# An antibody Fv against a Planctomycetia nitrite reductase

The target was a nitrite reductase from Planctomycetia, possibly a single domain of it.

Target sequence: MSDFQSVAKAGDIPEGQGRCFPVNGTMVGVFQHQGEYFAINDFCPHMGASLSEGPVADDGSVMCPWHAWCFSIKDGKWLDNSNSGIKTPTYEVRLEGEQIQVCVPPPDTPAQSEDSGDDSSDEGATEVSDES

Starting Fv, with heavy chain (HC) and light chain (LC) each numbered sequentially: VH: EVQLQQSGPELVQPGASVKISCKTSGYNITSSLIHWVKQSHGKSLEWIGGIRPRFGYISYKQSFKDKATLTVDKSSSTAYMELNSLTSEDSAVYYCATGDLLYWGQGTLVTVSA VL: DILLTQSPAILSVSPGERVSFSCRASQSVRNFLHWFQQRINGSPRLLIEYATTRLSGIPSRFSGSGSGTDFTLTINSVESEDIADYYCQQSYYTPYTFGSGTKLEIK

Predicted complex (target, then binder):
Amino acid sequence: MSDFQSVAKAGDIPEGQGRCFPVNGTMVGVFQHQGEYFAINDFCPHMGASLSEGPVADDGSVMCPWHAWCFSIKDGKWLDNSNSGIKTPTYEVRLEGEQIQVCVPPPDTPAQSEDSGDDSSDEGATEVSDES
Amino acid sequence: EVQLQQSGPELVQPGASVKISCKTSGYNITSSLIHWVKQSHGKSLEWIGGIRPRFGYISYKQSFKDKATLTVDKSSSTAYMELNSLTSEDSAVYYCATGDLLYWGQGTLVTVSA
Amino acid sequence: DILLTQSPAILSVSPGERVSFSCRASQSVRNFLHWFQQRINGSPRLLIEYATTRLSGIPSRFSGSGSGTDFTLTINSVESEDIADYYCQQSYYTPYTFGSGTKLEIK
């Protein structure tokens, strides 16, 4: 549906850190962890603080800088309460040559936060969440 | 199974300090956000603060900033709250909680004798 | 700090009746409003999180509704084991705050 878009070059995002990029109308936090790249929605689902500005731990968790909510950069899950269904959307990211590229659907389309049941004909599962 | 086991009741004199422990099991205390809550007799609950050791995060409600000190000993999986300069206003049950307030300790009664 | 006003302070109802607990926030907390039960000598027990989501193990007679500033906890058929104090709590703003509580009495 959406194409991959280049956001940075390899090395522009230091190991253990994240940077924020606007992609297709969405602010995306892109992180490097143990040599791999991960992309999540940069807005903390609590109050919209920038997750890429938060510290990242060795287990791939990021802590929101405002209220200390903690999310996995790999699957976007809120790590303090797995039962809530609260998470940040995740996006596909790849390294093509020296380009870090991210695939972000337009804002009206849910991010691929689970395994894609793939059929996102609108209501399906769920997706996106405003909050809760 | 997540469990939080708190230390037993304390009877102390005004001006003293007390240190309450909260031993966690079934949960990684280093990456957890541990909350502390006060409940005076017959009154509602009051959030004191929280600690997340992995990121060096500690937050206090302003009214407790000079009263409470939160620490964690990860080797024993135990969170602590120290209350200093005790007065009768500090007599209460104190709880630790985690998992976004899903899991609670059994509470620790602190009684400050007048 | 966000003030949560619970009303009434005491609810006295007959077994099997429907009862509703009110919580009003001094400003919007969106859906970051949670409900707790506390039986005598017990720790707080989370019943409903995020206004409407019932926790695992909580009986289906409990439900929550509302958003923004006005929230309701409902027990649609009260049982004797429901005798307790009930508190709302918000987690949108720091510091977290709890409501003043409503005592449920059966009778």

All structures and effects on binding described here were computed, not measured.

## The CDR-H2 arginine and CDR-H3

The first mutant combined HC R52Q with LC N31D, F32N and T94K, and predicted affinity fell sharply. HC Arg52 had formed a salt bridge with target Asp80, hydrogen-bonded to the Ala68 backbone and rested against Cys70, while LC Phe32 lay against target His46 and Trp69. Glutamine lacks the charge and asparagine the ring, so both chains may have lost an anchor. The mutant could not be placed reliably, and the starting design remained the current lead.

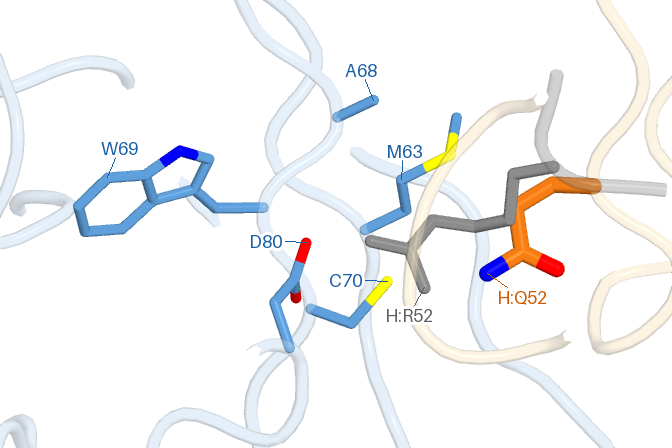
HC R52Q beside target Ala68, Cys70 and Asp80, with the old side chain gray, the new one orange and target residues blue. Here and below, any dashes link polar atoms that lie close in one sampled model; a bond that most other predictions lack is treated as absent in the text.

HC D100E with L102E was predicted to weaken binding. HC Asp100 had touched target Trp78 and hydrogen-bonded to Asn81; the longer glutamate kept only Trp78. HC Glu102 merely grazed target Asn83, probably too little return for an added charge.

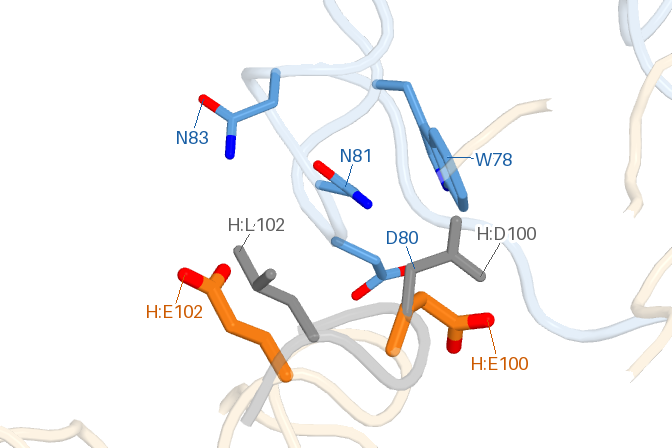
HC D100E and L102E with target Trp78, Asp80, Asn81 and Asn83.

Pairing HC G99A with LC N31S was computed to be strongly unfavorable, leaving no dependable pose. HC Gly99 had only brushed target Asp80, and LC Asn31 had touched Glu131 near the target's C terminus. These contacts hardly explain the result, though CDR-H3 may need glycine's small size or backbone freedom.

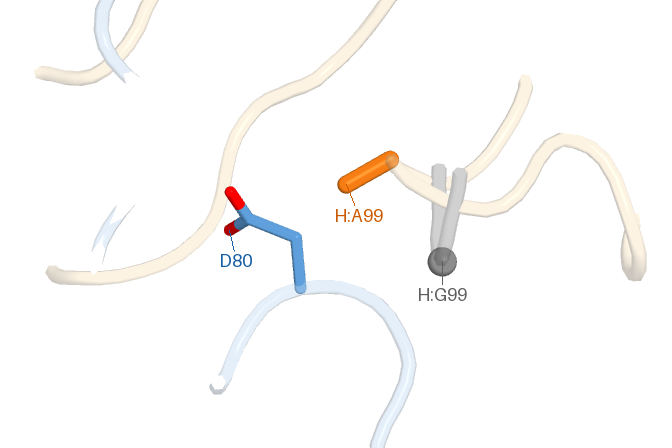
HC G99A near target Asp80.

HC F55W and D100F together left predicted affinity about unchanged. HC Trp55 covered the same largely hydrophobic target patch as phenylalanine: Pro55, Val56, Ala57, Met63 and Cys70. HC Phe100 gave up target Asn81 but lay against Trp69 and Trp78. In the shifted pose, HC Arg54 gained a hydrogen bond to target Ser61, LC Tyr96 gained one to Trp69, and LC Thr94 met His67. Gains and losses may have balanced, and neither mutation was kept.

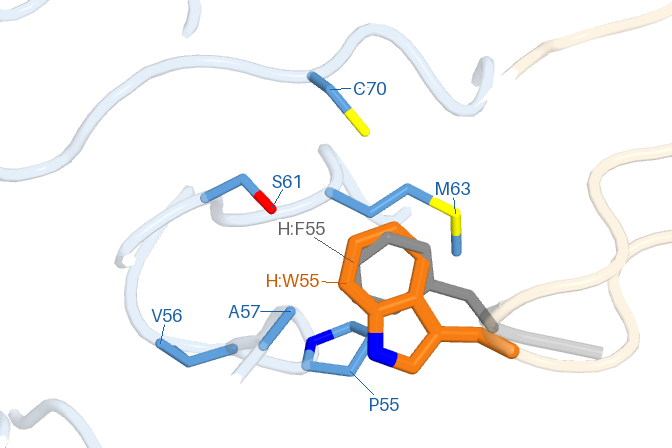
HC F55W among target Pro55, Val56, Ala57, Met63 and Cys70, with the old binder superposed on the new pose.

HC R52S plus LC S91I was predicted to destabilize the complex severely, and no reliable pose emerged. Serine cannot replace the HC Arg52 salt bridge to target Asp80. LC Ser91 had bonded to target His46 through its backbone, which isoleucine also offers, though a branched side chain might crowd the loop.

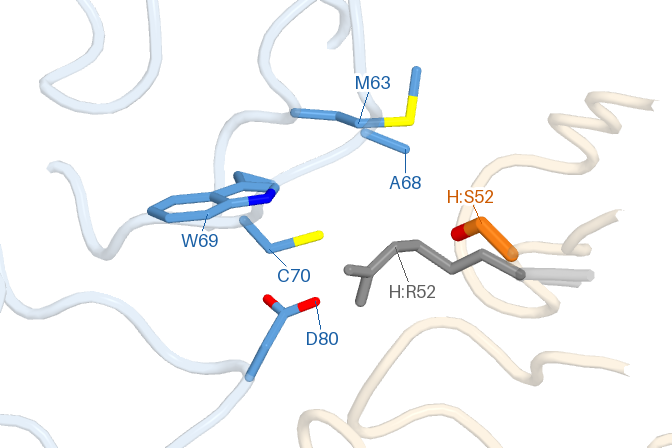
HC R52S with target Ala68, Cys70 and Asp80.

## The CDR-H2 tip and CDR-L3

With HC R54A, F55L and Y57I alongside LC N31L, predicted affinity dropped steeply. HC Arg54 had paired with target Asp59, HC Phe55 had covered the hydrophobic patch, and HC Tyr57 had rested on target Met63 and Ala68. Removing a charge and both rings plausibly stripped CDR-H2 of much of its grip, but the placement was too uncertain to tell.

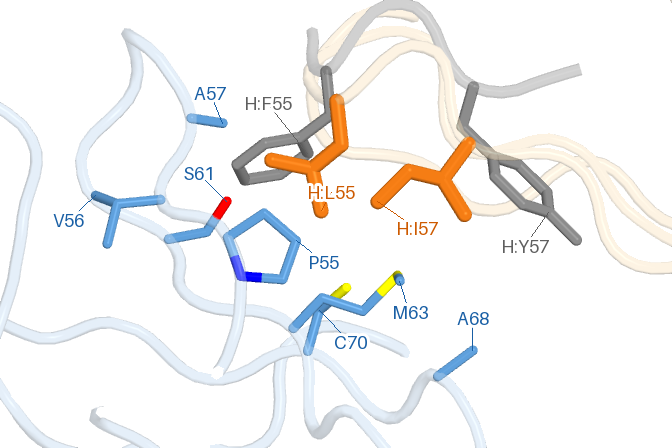
HC F55L and Y57I facing target Pro55, Ala57, Met63, Ala68 and Cys70.

LC S91E with T94Y was predicted to strengthen binding. LC Glu91 preserved the backbone hydrogen bond to target His46 and added contact with Trp69. Where LC Thr94 had scarcely reached target His67, tyrosine lay against it and hydrogen-bonded to its backbone. Both longer side chains seem to have used previously spare surface. This mutant became the current lead.

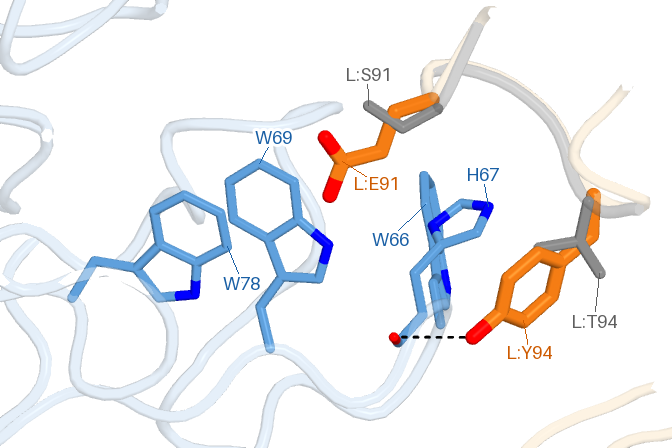
LC S91E and T94Y beside target Trp66, His67, Trp69 and Trp78.

Predicted affinity increased with HC R54K and LC E91S, Y93W and Y96P. HC Lys54 kept the salt bridge to target Asp59 and the contact with Ala57, and added a hydrogen bond to Ser61. LC Trp93 lay on target Met47 as tyrosine had, perhaps benefiting from its broader ring. The restored LC Ser91 still bonded to target His46 but let go of Trp69, and LC Pro96 made no lasting contact. The pose moved, costing LC Tyr94 its hydrogen bond to target His67 and HC Arg52 a contact with Met63. No single mutation can be credited, and all four passed into the current lead.

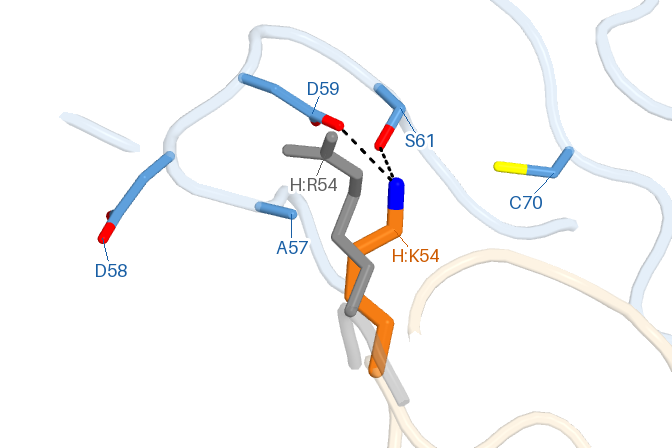
HC R54K next to target Ala57, Asp59 and Ser61.

HC Y57G and LC Y92K were predicted to weaken binding drastically, with no credible pose. HC Tyr57 had covered target Met63 and Ala68, while LC Tyr92 lay against target His46 and Met47 and bonded to His46 through its backbone. Neither glycine nor lysine offers a flat face to these methionines, a likely reason for the loss.

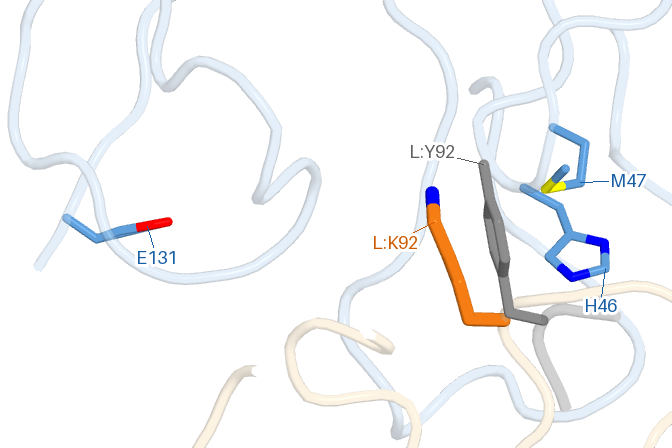
LC Y92K with target His46, Met47 and Glu131.

The combination of HC K54N and LC Y94T was computed to be highly unfavorable. The shorter, neutral HC Asn54 only skimmed target Ala57, Asp59 and Ser61, without the salt bridge or hydrogen bond. LC Tyr94 had been lying against target His46 and His67, whereas threonine just grazed His67. The pose shifted, and both positions appeared to need more reach.

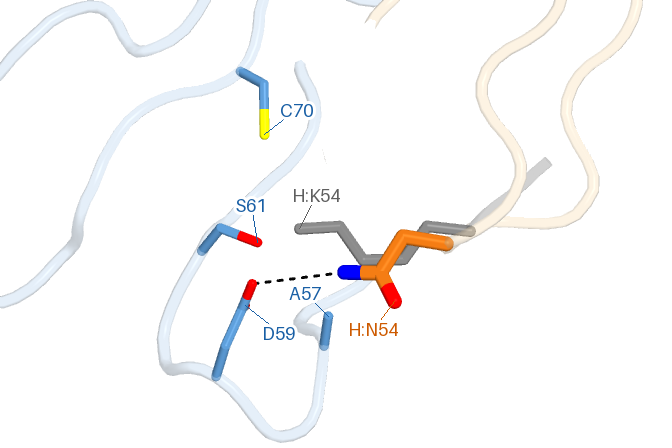
HC K54N near target Ala57, Asp59 and Ser61.

## The light-chain aromatics and the heavy-chain periphery

LC Y50S with Y94F decreased predicted affinity. LC Tyr50 had rested on target Trp78 and Ile86, a hydrophobic surface that serine did not hold. LC Phe94 kept target His67 but lost His46, and in the altered pose HC Asp100 no longer hydrogen-bonded to target Asn81. The missing ring at LC 50 is a plausible cause, though it was not tested alone.

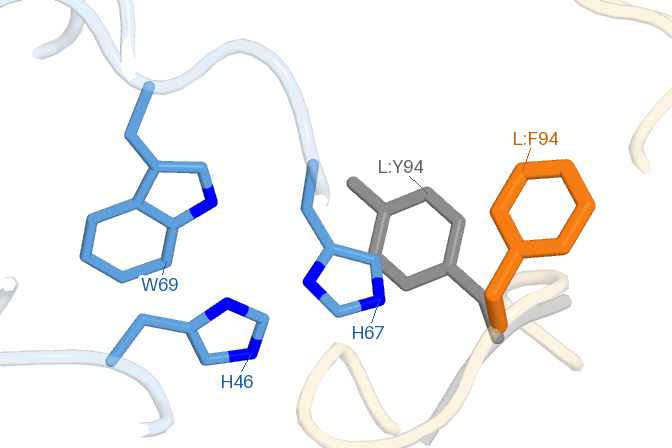
LC Y94F beside target His46, His67 and Trp69.

HC Y27D with P53A was predicted to stabilize the complex. HC Tyr27 had only brushed target Asp80, and neither HC Asp27 nor either residue at HC 53 made steady contact. The pose shifted, but the contacts do not explain the gain. Replacing the proline between HC Arg52 and Lys54 might have let that loop settle differently. Both mutations joined the current lead.

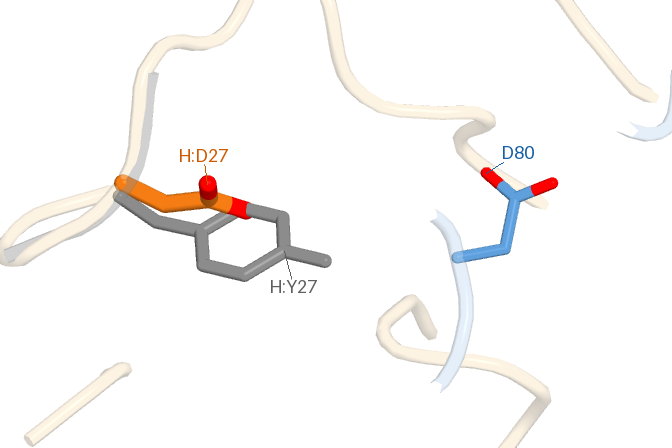
HC Y27D and target Asp80.

A large decrease in predicted affinity followed HC Y57F with LC R30T, F32L and Y94F. HC Phe57 still covered target Met63 and Ala68, so the visible losses lay mostly in the light chain. LC Arg30 had been hydrogen-bonding to the backbone of target His46, which threonine did not reach. LC Leu32 made only glancing contact with target His46 and Trp69, and LC Phe94 came away altogether. The pose moved and HC Asp100 lost its bond to target Asn81. Loosening the hold around His46 probably did much of the damage.

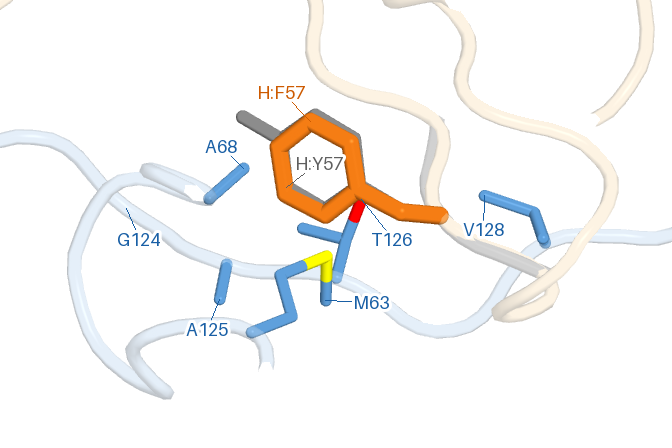
HC Y57F with target Met63 and Ala68, the old binder overlaid on the new pose.

## The hydrophobic patch and the CDR-L2 edge

HC F55Y together with LC Y50R was predicted to destabilize the complex greatly. HC Tyr55 hydrogen-bonded to the side chain and backbone of target Ser61 but lost Val56. LC Arg50 bonded to the backbone of target Ser84 and kept Ile86, but left Trp78. As the pose changed, HC Arg52 lost target Cys70, HC Asp100 its bond to Asn81, and LC Tyr94 its contact with His46. The new hydrogen bonds apparently could not pay for the disturbed packing.

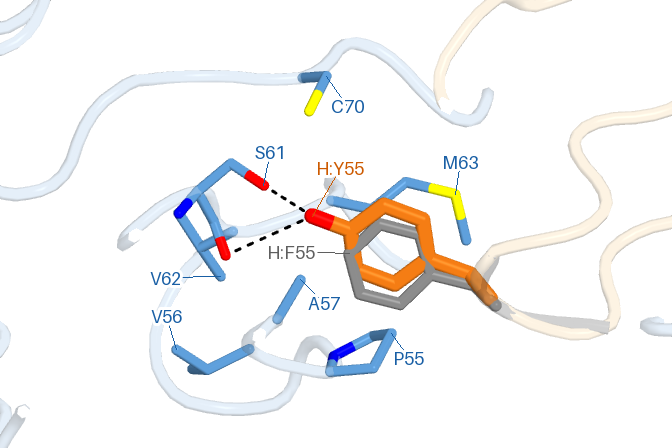
HC F55Y among target Pro55, Val56, Ser61, Met63 and Cys70, with the old binder superposed on the new pose.

For HC K54E and F55I with LC E49R and Y94T, predicted affinity decreased dramatically and no pose could be trusted. Glutamate at HC 54 would face target Asp59 with a like charge, and isoleucine removed the ring from the hydrophobic patch. The framework residue LC Glu49 had hydrogen-bonded to target Asn81, and threonine at LC 94 had already shown little reach. Any of these could have contributed.

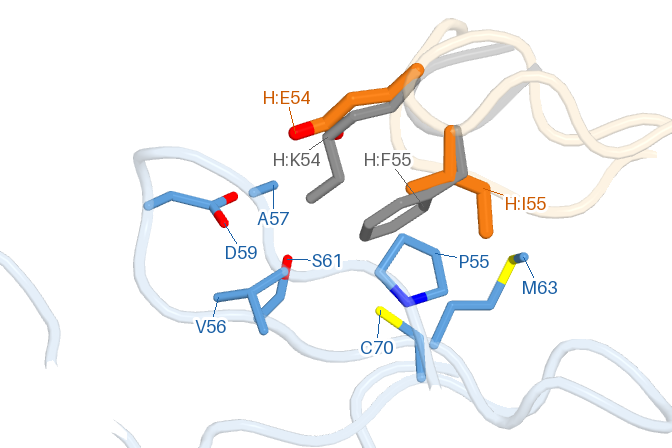
HC K54E and F55I near target Pro55, Ala57, Asp59 and Met63, with the mutant overlaid on the earlier design's pose.

## What the target asks of a binder

The best design carried HC Y27D, P53A and R54K with LC Y93W, Y94 in place of the original threonine (T94Y), and Y96P. Its interface was confidently modelled, and its predicted affinity was far higher than at the start.

Its sequence: VH: EVQLQQSGPELVQPGASVKISCKTSGDNITSSLIHWVKQSHGKSLEWIGGIRAKFGYISYKQSFKDKATLTVDKSSSTAYMELNSLTSEDSAVYYCATGDLLYWGQGTLVTVSA VL: DILLTQSPAILSVSPGERVSFSCRASQSVRNFLHWFQQRINGSPRLLIEYATTRLSGIPSRFSGSGSGTDFTLTINSVESEDIADYYCQQSYWYPPTFGSGTKLEIK

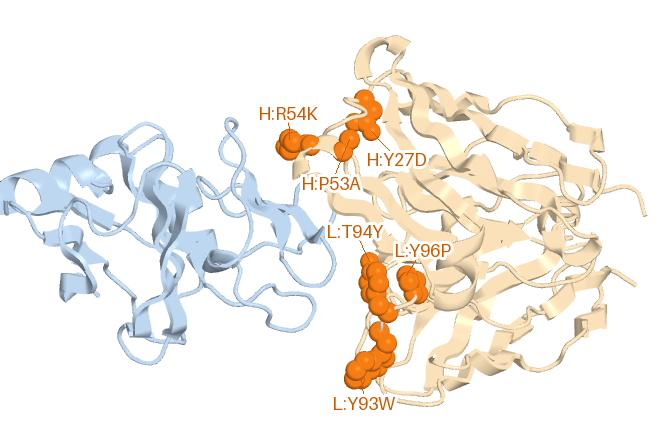
The whole final complex, with the target pale blue, the binder pale orange and side chains that differ from the start as orange spheres.

Every mutant combined mutations, so individual preferences remain inferences. In CDR-H2, the predictions favor long, positive side chains opposite the target's aspartates: arginine at HC 52 for Asp80, and lysine or arginine at HC 54 for Asp59. They favor phenylalanine, or possibly tryptophan, at HC 55 on the patch around target Met63 and Cys70, with an aromatic at HC 57 beside it.

In the light chain, they favor rings around target His46, Met47, His67 and Trp69, supplied by LC Phe32, Tyr92, Trp93 and Tyr94. LC Arg30 and the backbones of LC 91 and 92 add hydrogen bonds to target His46. LC Tyr50 covers target Trp78 and Ile86, while HC Asp100 and LC Glu49 bond to Asn81, although phenylalanine at HC 100 was tolerated in one pairing.

The predictions argue against neutralizing or reversing the CDR-H2 charges, replacing interface rings with small or aliphatic residues, and trading aromatic packing for extra hydrogen bonds. HC Gly99 is probably best left alone, although gains can also come from positions that make no steady contact with the target.